Reading a nanobody interface on an AlpA family regulator

The surface this nanobody covers is a stretch of loop flanked by helices and short strands, mixing acidic and basic side chains with aromatic rings and prolines. It belongs to an AlpA family phage regulatory protein from Lactiplantibacillus. All structures and outcomes here are computed predictions, and none has been verified by measurement.

Target: MQVVSIKKNPKYQAGGQPKKWLKGVELAAEWNVSPSTISNLARREDFPLPSDVALGARQYNWAEVSRWRAEENKRKQDRRK

Starting nanobody: QWQLVESGGGLVQAGGSLRLSCTASGFTGRIIIMGWYRQTAGNEREWVAFIYSNGITIYADSVKGRFTISRDNAKNTVYLQMNSLKPEDTAVYYCATWVAISRGNNRYWGQGTPVTVSS

The two are predicted to dock like this:
């Protein structure tokens, strides 16, 4: 189901996964949330979303934020009990 | 001027144990996350474990049950207790820390400490 291209699409690894490093807007699109939601998660005091700043730009490692999200979901479930 | 100083690496036989330490100093913001990555030649750094200042720990599946991460917040020191070591655990282990900044957090790297697990 991939569109044929002359060169590799730099946004995604083989198999349709997001690229390893995402900007906040790209992560927001992957998670179907607003970019401000991503910013707020990165700034919050309790269990903030991990990020990096490179050359003045904030970026997110896909594997790290995916594991963060899994743990956040588990935490929310545990608090309800 | 900030520093991350790793120690505890070395050579160990398969099945053995090592304990890594990393002490952070000189950061102007609050240290939120401390953790460990590892890297083999020709590969990207691989996440191993994180620990948050509130004690939440997260492990890579390949080390779960064998490695334990802990921290001493008063000393800004993170530890990685590595048990039941396998030759596959051979890598340079990098300390990483995330420090609060005005717009979120940022990750900083140590210089790395080599670990070799012989069969």
């Amino acid at each position: 189901m991939q569109v044929v291209s002359i060169k590799k699409n730099p946004k995604y690894q083989a198999g349709g996964q997001p690229k390893k490093w995402l900007k906040g807007v790209e992560l927001a699109a992957e998670w179907n949330v607003s970019p401000s939601t991503i910013s707020n998660l990165a700034r919050r005091e309790d269990f903030p979303l991990p990020s990096d700043v490179a050359l003045g730009a904030r970026q997110y490692n896909w594997a790290e934020v995916s594991r963060w999200r899994a743990e956040e979901n588990k935490r929310k479930q545990d608090r309800r009990k | 001027q900030w520093q991350l100083v790793e120690s505890g690496g070395g050579l160990v036989q398969a099945g053995g144990s090592l304990r890594l330490s990393c002490t952070a100093s000189g950061f102007t913001g609050r240290i939120i996350i401390m953790g460990w990555y590892r890297q083999t030649a020709g590969n990207e750094r691989e996440w191993v474990a994180f620990i948050y200042s509130n004690g939440i720990t997260i492990y890579a599946d390949s080390v779960k049950g064998r490695f334990t991460i802990s921290r001493d917040n008063a000393k800004n020191t993170v530890y990685l207790q590595m048990n039941s070591l396998k030759p596959e655990d051979t890598a340079v282990y990098y300390c990483a820390t995330w420090v609060a900044i005005s717009r979120g957090n940022n990750r900083y790297w140590g210089q790395g400490t080599p670990v070799t697990v012989s069969s």

Numbering runs sequentially along each chain and follows no antibody scheme. The target's loop includes acidic E45 and D46, followed by nonpolar F47, P48, L49 and P50. Its strands contribute D52, V53 and R58, and a helical face presents E64, R67, W68, E71 and R75. The binder meets them with its three variable loops, CDR1 to CDR3, and part of its framework. Each variant is made from, and compared with, the baseline, meaning the best design so far.

1. The binder is changed by R30→E. What follows for predicted binding is no net effect. In CDR1, R30 forms a salt bridge with target E45, whereas glutamate finds no lasting partner. Since even a charge reversal is tolerated, this bridge probably contributes little, as is common when water competes for the charges. The starting design remains the baseline.

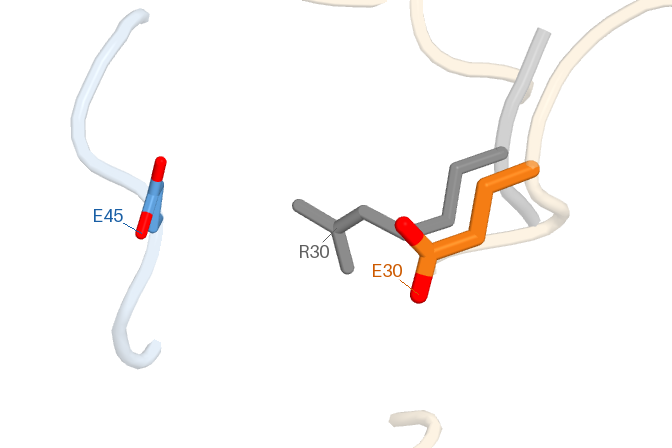
R30→E beside target E45, with the old side chain gray, the new one orange and target residues blue. Dashes in these pictures mark polar contacts in a single prediction; the discussion ignores those that don't recur across predictions.

2. The computed binding call for Y52→R is no change. The CDR2 tyrosine lies against target F47 and P48 and hydrogen bonds to the P48 backbone. Arginine instead pairs with target D46, and the binder shifts, gaining a salt bridge from its D61 to target K74. The new charge pairs may offset the lost ring packing. The baseline keeps tyrosine.

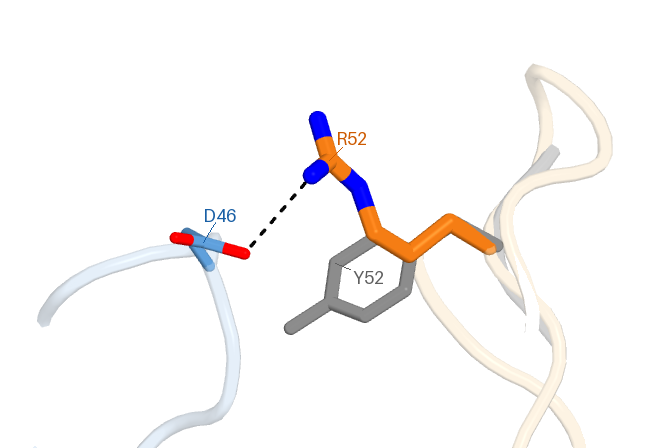
Y52→R near target D46, with the old binder laid onto the new pose.

3. It seems that S102→Q, when placed in the baseline, is inconsequential for predicted binding. This CDR3 serine only grazes target R43, and glutamine, despite its longer reach, settles on nothing. Binder W98 also loses its packing against target P50, at no apparent cost. Serine stays.

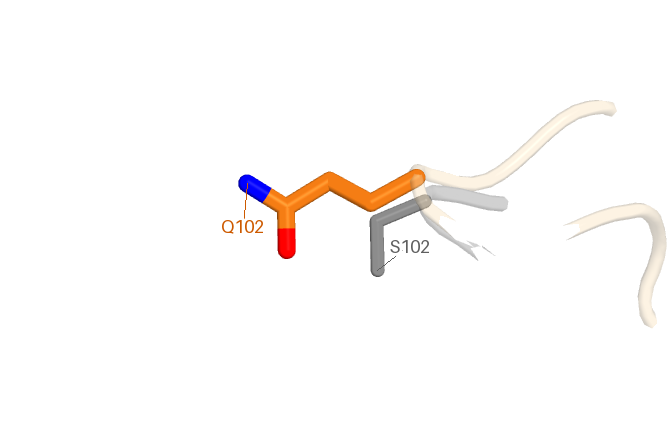
S102→Q, with no target residue close enough to be drawn.

4. The next change is N54→D, and modelled binding stays about level. The CDR2 asparagine is scarcely in contact with target D46, and aspartate puts a second negative charge beside it. Like charges repel, but water may screen them at so loose a contact. The change is not carried forward.

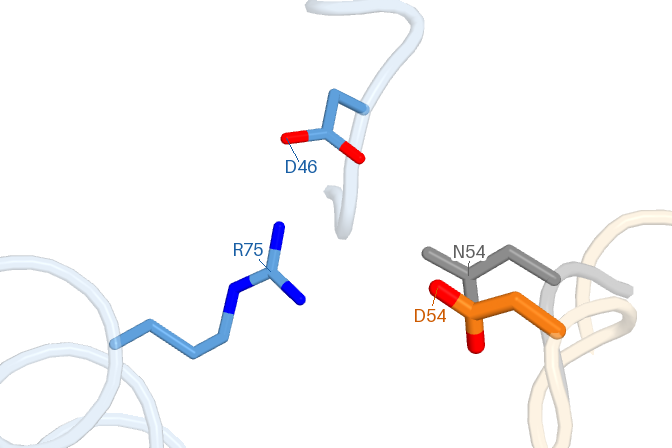
N54→D with target D46 and R75.

5. For I58→L, the predicted binding call is a large gain. In CDR2, isoleucine rests against target F47, R67 and E71. Leucine keeps R67 and E71 and exchanges F47 for W68. Because it branches one carbon farther from the backbone, it may fit better between the tryptophan ring and the hydrocarbon stems of the charged residues. Some contacts with the target's loop lapse, so contacts alone do not explain the size of the gain. L58 enters the baseline.

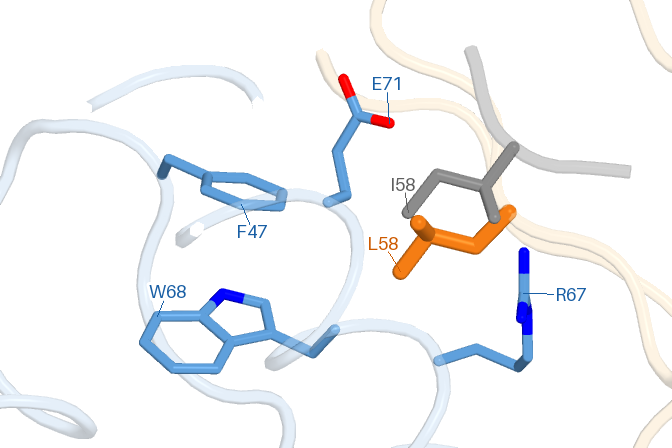
I58→L among target F47, R67, W68 and E71.

6. Placed in this baseline, I32→L appears to make little difference to computed binding. Both side chains pack against target P48, suggesting that either shape can cover the proline ring. Elsewhere, binder N54 gains a hydrogen bond to target D46 while binder W47 and F50 give up some packing. The baseline keeps I32.

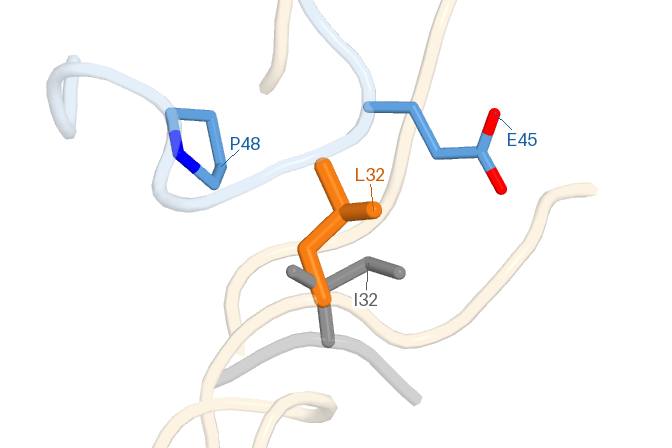
I32→L beside target E45 and P48.

7. The binder is changed by I56→Y, and what follows is a severe impairment of predicted binding. The CDR2 isoleucine touches target F47, E71 and R75, spanning loop and helix. Tyrosine keeps F47 and R75 and even hydrogen bonds to the arginine, but loses E71. Binder W98 also loses its bond to the backbone of target S51. The ring may be too bulky for this junction, and I56 stays.

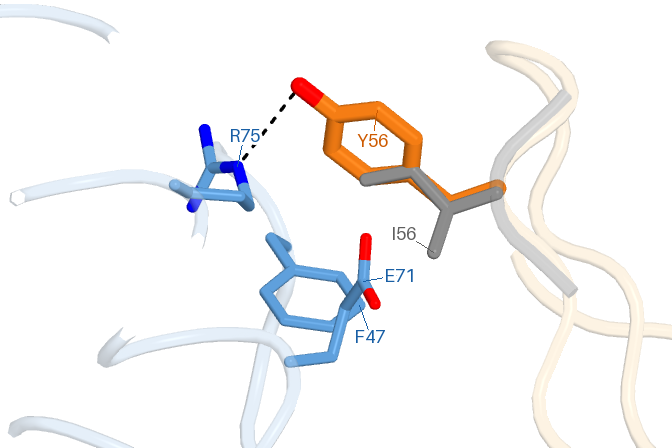
I56→Y with target F47, E71 and R75.

8. The modelled binding call for R30→K/I32→L is a gain. Lysine preserves the salt bridge with target E45, while leucine packs against both E45 and P48. Neighboring binder I33 also reaches P48. I32→L alone is neutral in variant 6, so the benefit may come from the lysine or from the two working together. Both changes are carried forward.

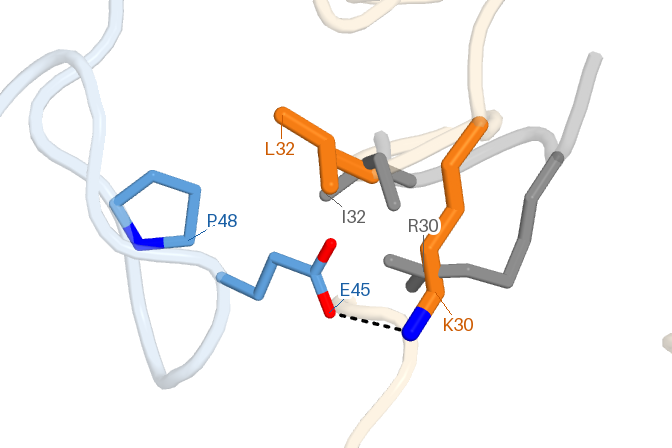
R30→K/I32→L beside target E45 and P48.

9. It seems that N106→K is unfavorable to predicted binding. The CDR3 asparagine lies against target V53 and hydrogen bonds to its backbone, and lysine does neither. Binder N105 also loses bonds to target L49 and S51. A short amide probably matches the exposed strand backbone in a way that a long, flexible amine cannot. N106 is retained.

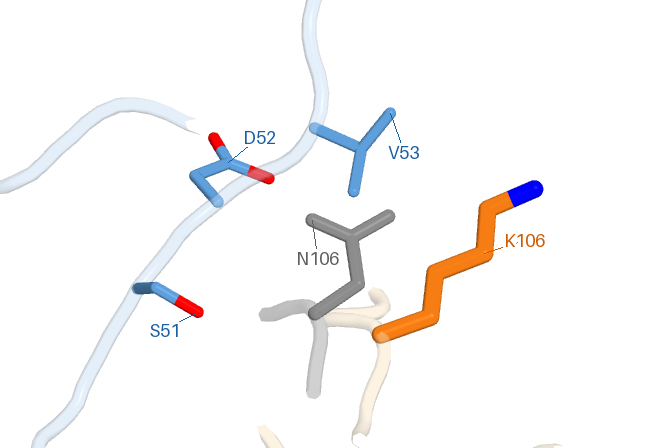
N106→K near target S51, D52 and V53.

10. With the change I56→P, computed binding falls sharply. Proline still touches target F47 but reaches neither E71 nor R75, and binder L32 and I33 lose some packing too. Its ring also constrains the backbone and removes an amide hydrogen. Taken with the tyrosine variant, this suggests that the site is sensitive to shape, and that nonpolar character alone is insufficient. The baseline stands.

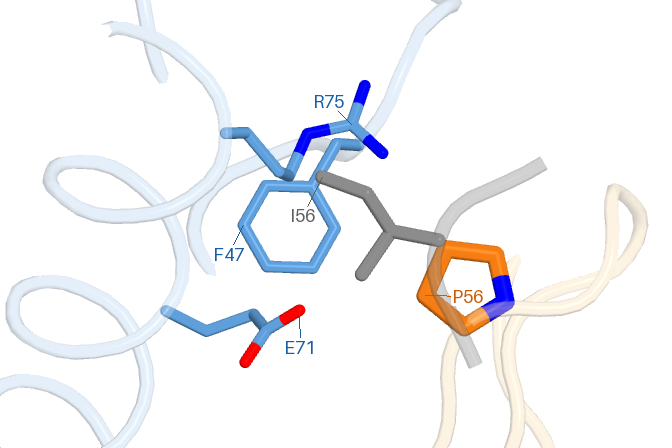
I56→P with target F47, E71 and R75.

11. The predicted binding call for L32→K/N106→V is a loss. Lysine trades leucine's packing on target E45 and P48 for a salt bridge to E45 and a hydrogen bond to its backbone. Valine, whose side chain cannot hydrogen bond, lets go of target V53. That echoes variant 9, although the cost cannot be assigned to either change alone. Neither is kept.

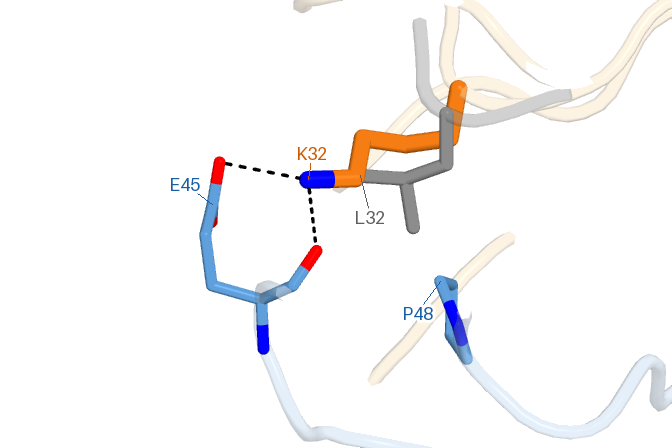
L32→K beside target E45 and P48.

12. In the baseline, Y52→L/I101→S appears unfavorable to modelled binding. Leucine keeps tyrosine's contact with target F47 but misses P48, and binder I56 comes away from target F47 and E71. In CDR3, serine gains a hydrogen bond to target R58, which isoleucine only brushed. Looser CDR2 packing may outweigh that bond, but the two changes are not separated here. Both are set aside.

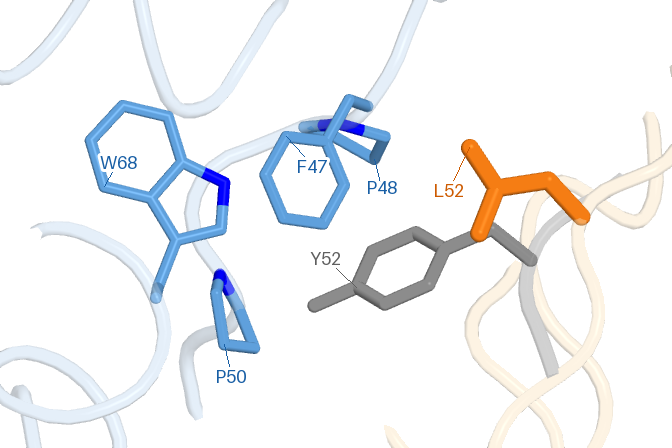
Y52→L among target F47, P48, P50 and W68.

13. The binder is changed by N106→S, and the predicted result is impaired binding. Serine is small and polar, yet it keeps neither the packing on target V53 nor the bond to its backbone. Its hydroxyl probably falls short. Alongside lysine and valine, it suggests that this position needs both the length and the bonding geometry of asparagine, which stays.

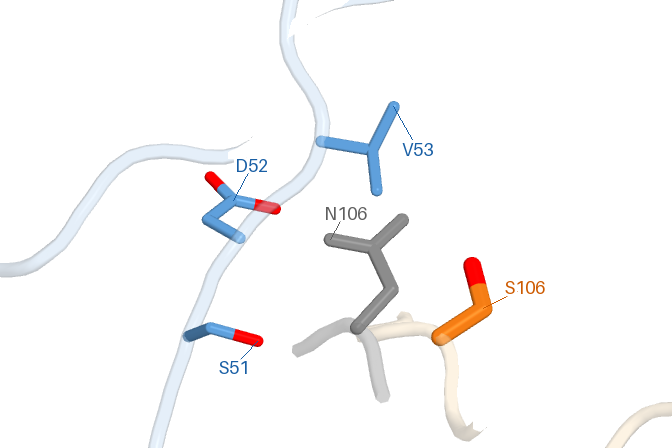
N106→S near target S51, D52 and V53.

14. For N105→I, the computed binding call is no change. Asparagine hydrogen bonds to the backbones of target A42, L49 and S51. Isoleucine gives up that network and, in a shifted pose, packs against target R43 and P48 while keeping a backbone bond to R58. Nonpolar contact apparently compensates, so even a richly bonded residue can be replaceable. The baseline retains N105.

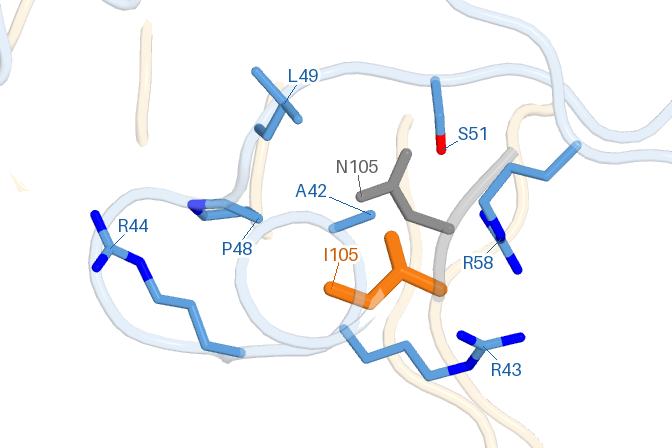
N105→I with target A42, R43, R44, P48, L49, S51 and R58.

15. It seems that R107→I is strongly unfavorable to predicted binding. This CDR3 arginine rests against target D52 and forms salt bridges with both D52 and E64. Isoleucine is shorter and uncharged, and hardly reaches D52. The likely cost is leaving these acids without their positive partner, which contrasts with the dispensable bridge of variant 1. R107 stays.

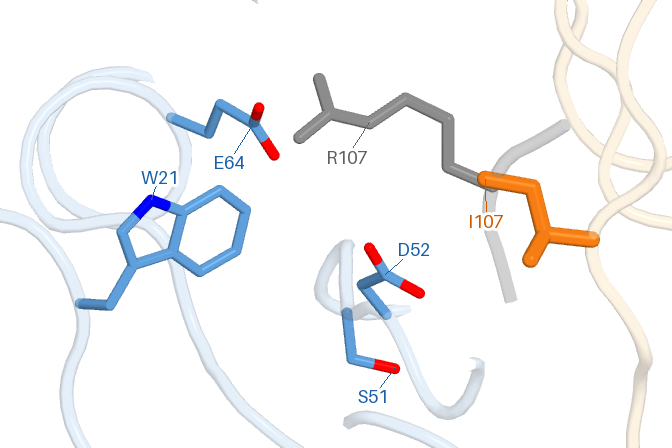
R107→I among target W21, S51, D52 and E64.

16. The binder is changed by N54→R/G104→F, and modelled binding weakens. Arginine turns the hydrogen bond with target D46 into a salt bridge. Phenylalanine finds no stable contact where glycine skimmed target A42, R43 and R58, and adjacent binder N105 loses bonds to target L49 and S51. CDR3 may need glycine's flexibility, though neither change is tested alone. The baseline is unchanged.

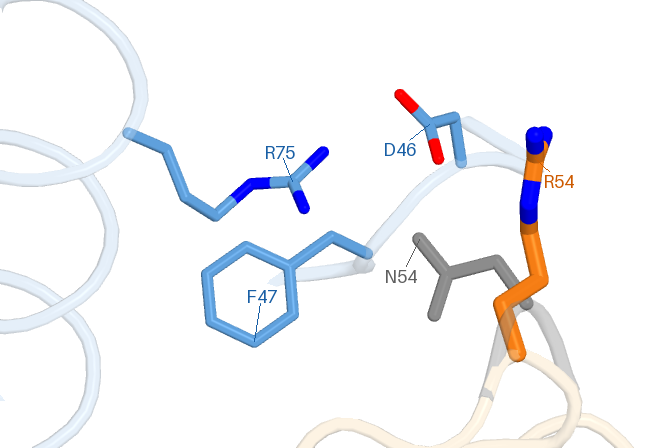
N54→R with target D46, F47 and R75.

17. The predicted binding call for N106→E/R107→Y is a loss. Glutamate drops the contacts with target V53, and tyrosine packs against target D52 but cannot replace the salt bridges to D52 and E64. The pose also shifts. Both losses fit the earlier variants at these positions, though the contacts do not clearly explain why this pair costs less than R107→I. Neither change is adopted.

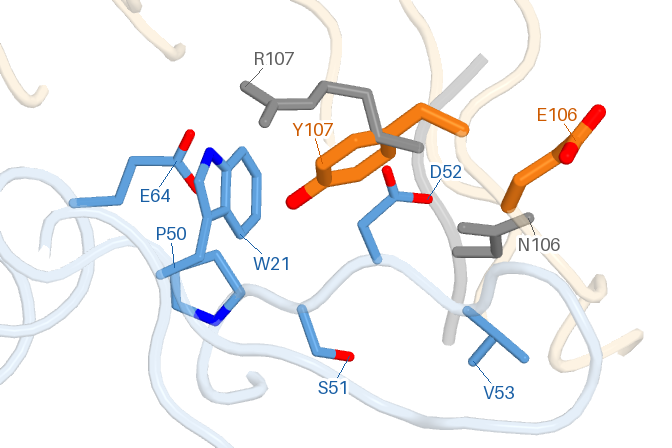
N106→E/R107→Y with target W21, P50, S51, D52, V53 and E64.

18. Placed in the baseline, R103→G appears favorable to computed binding. Binder R103 bonds to target R58 through its backbone, while its side chain brings a positive charge close to that same arginine. Glycine keeps the bond without the charge, and the backbone of binder S102 now bonds to R58 as well. Relief of repulsion, perhaps helped by added flexibility, is a plausible reason. G103 is carried forward.

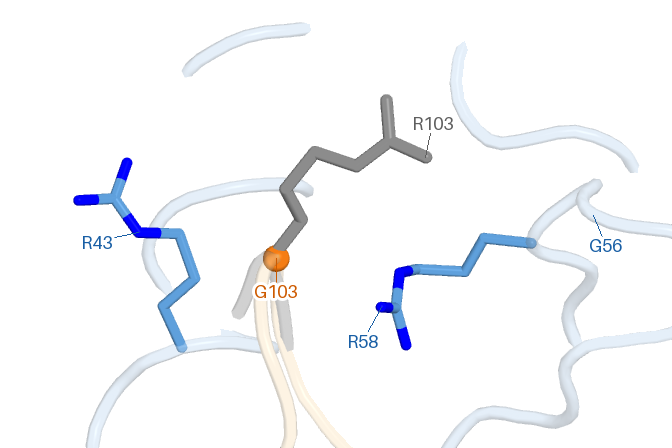
R103→G near target R43, G56 and R58.

The best design overall is variant 18, which carries R30→K/I32→L/I58→L/R103→G. Its predicted binding is far better than that of the start, and its interface is modelled with confidence.

Final nanobody: QWQLVESGGGLVQAGGSLRLSCTASGFTGKILIMGWYRQTAGNEREWVAFIYSNGITLYADSVKGRFTISRDNAKNTVYLQMNSLKPEDTAVYYCATWVAISGGNNRYWGQGTPVTVSS

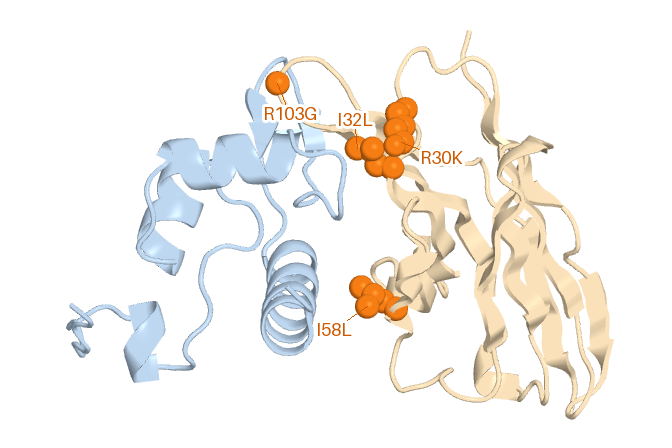
The whole final complex, with the target pale blue, the binder pale orange and side chains that differ from the start as orange spheres.

Against this target, the predictions favor closely fitted aliphatic side chains in CDR2: leucine at binder position 58, against target R67 and E71, and isoleucine at 56, against target F47. In CDR3 they favor arginine at 107 to pair with target D52 and E64, asparagine at 106 to meet the backbone of target V53, and glycine at 103, which offers target R58 a backbone partner with no competing charge. In CDR1, K30 and L32 are favored as a pair over target E45 and P48.

The predictions argue most strongly against tyrosine or proline at binder position 56 and against exchanging the charge at 107 for isoleucine. They also disfavor every tested replacement of N106, and an arginine at 103 beside target R58. Binder positions 30, 52, 54, 102 and 105 each tolerate the single change tried there, although the pose shifts for 52 and 105. An added hydrogen bond or salt bridge does not by itself promise better predicted binding, so each should be weighed against the packing and backbone contacts it displaces.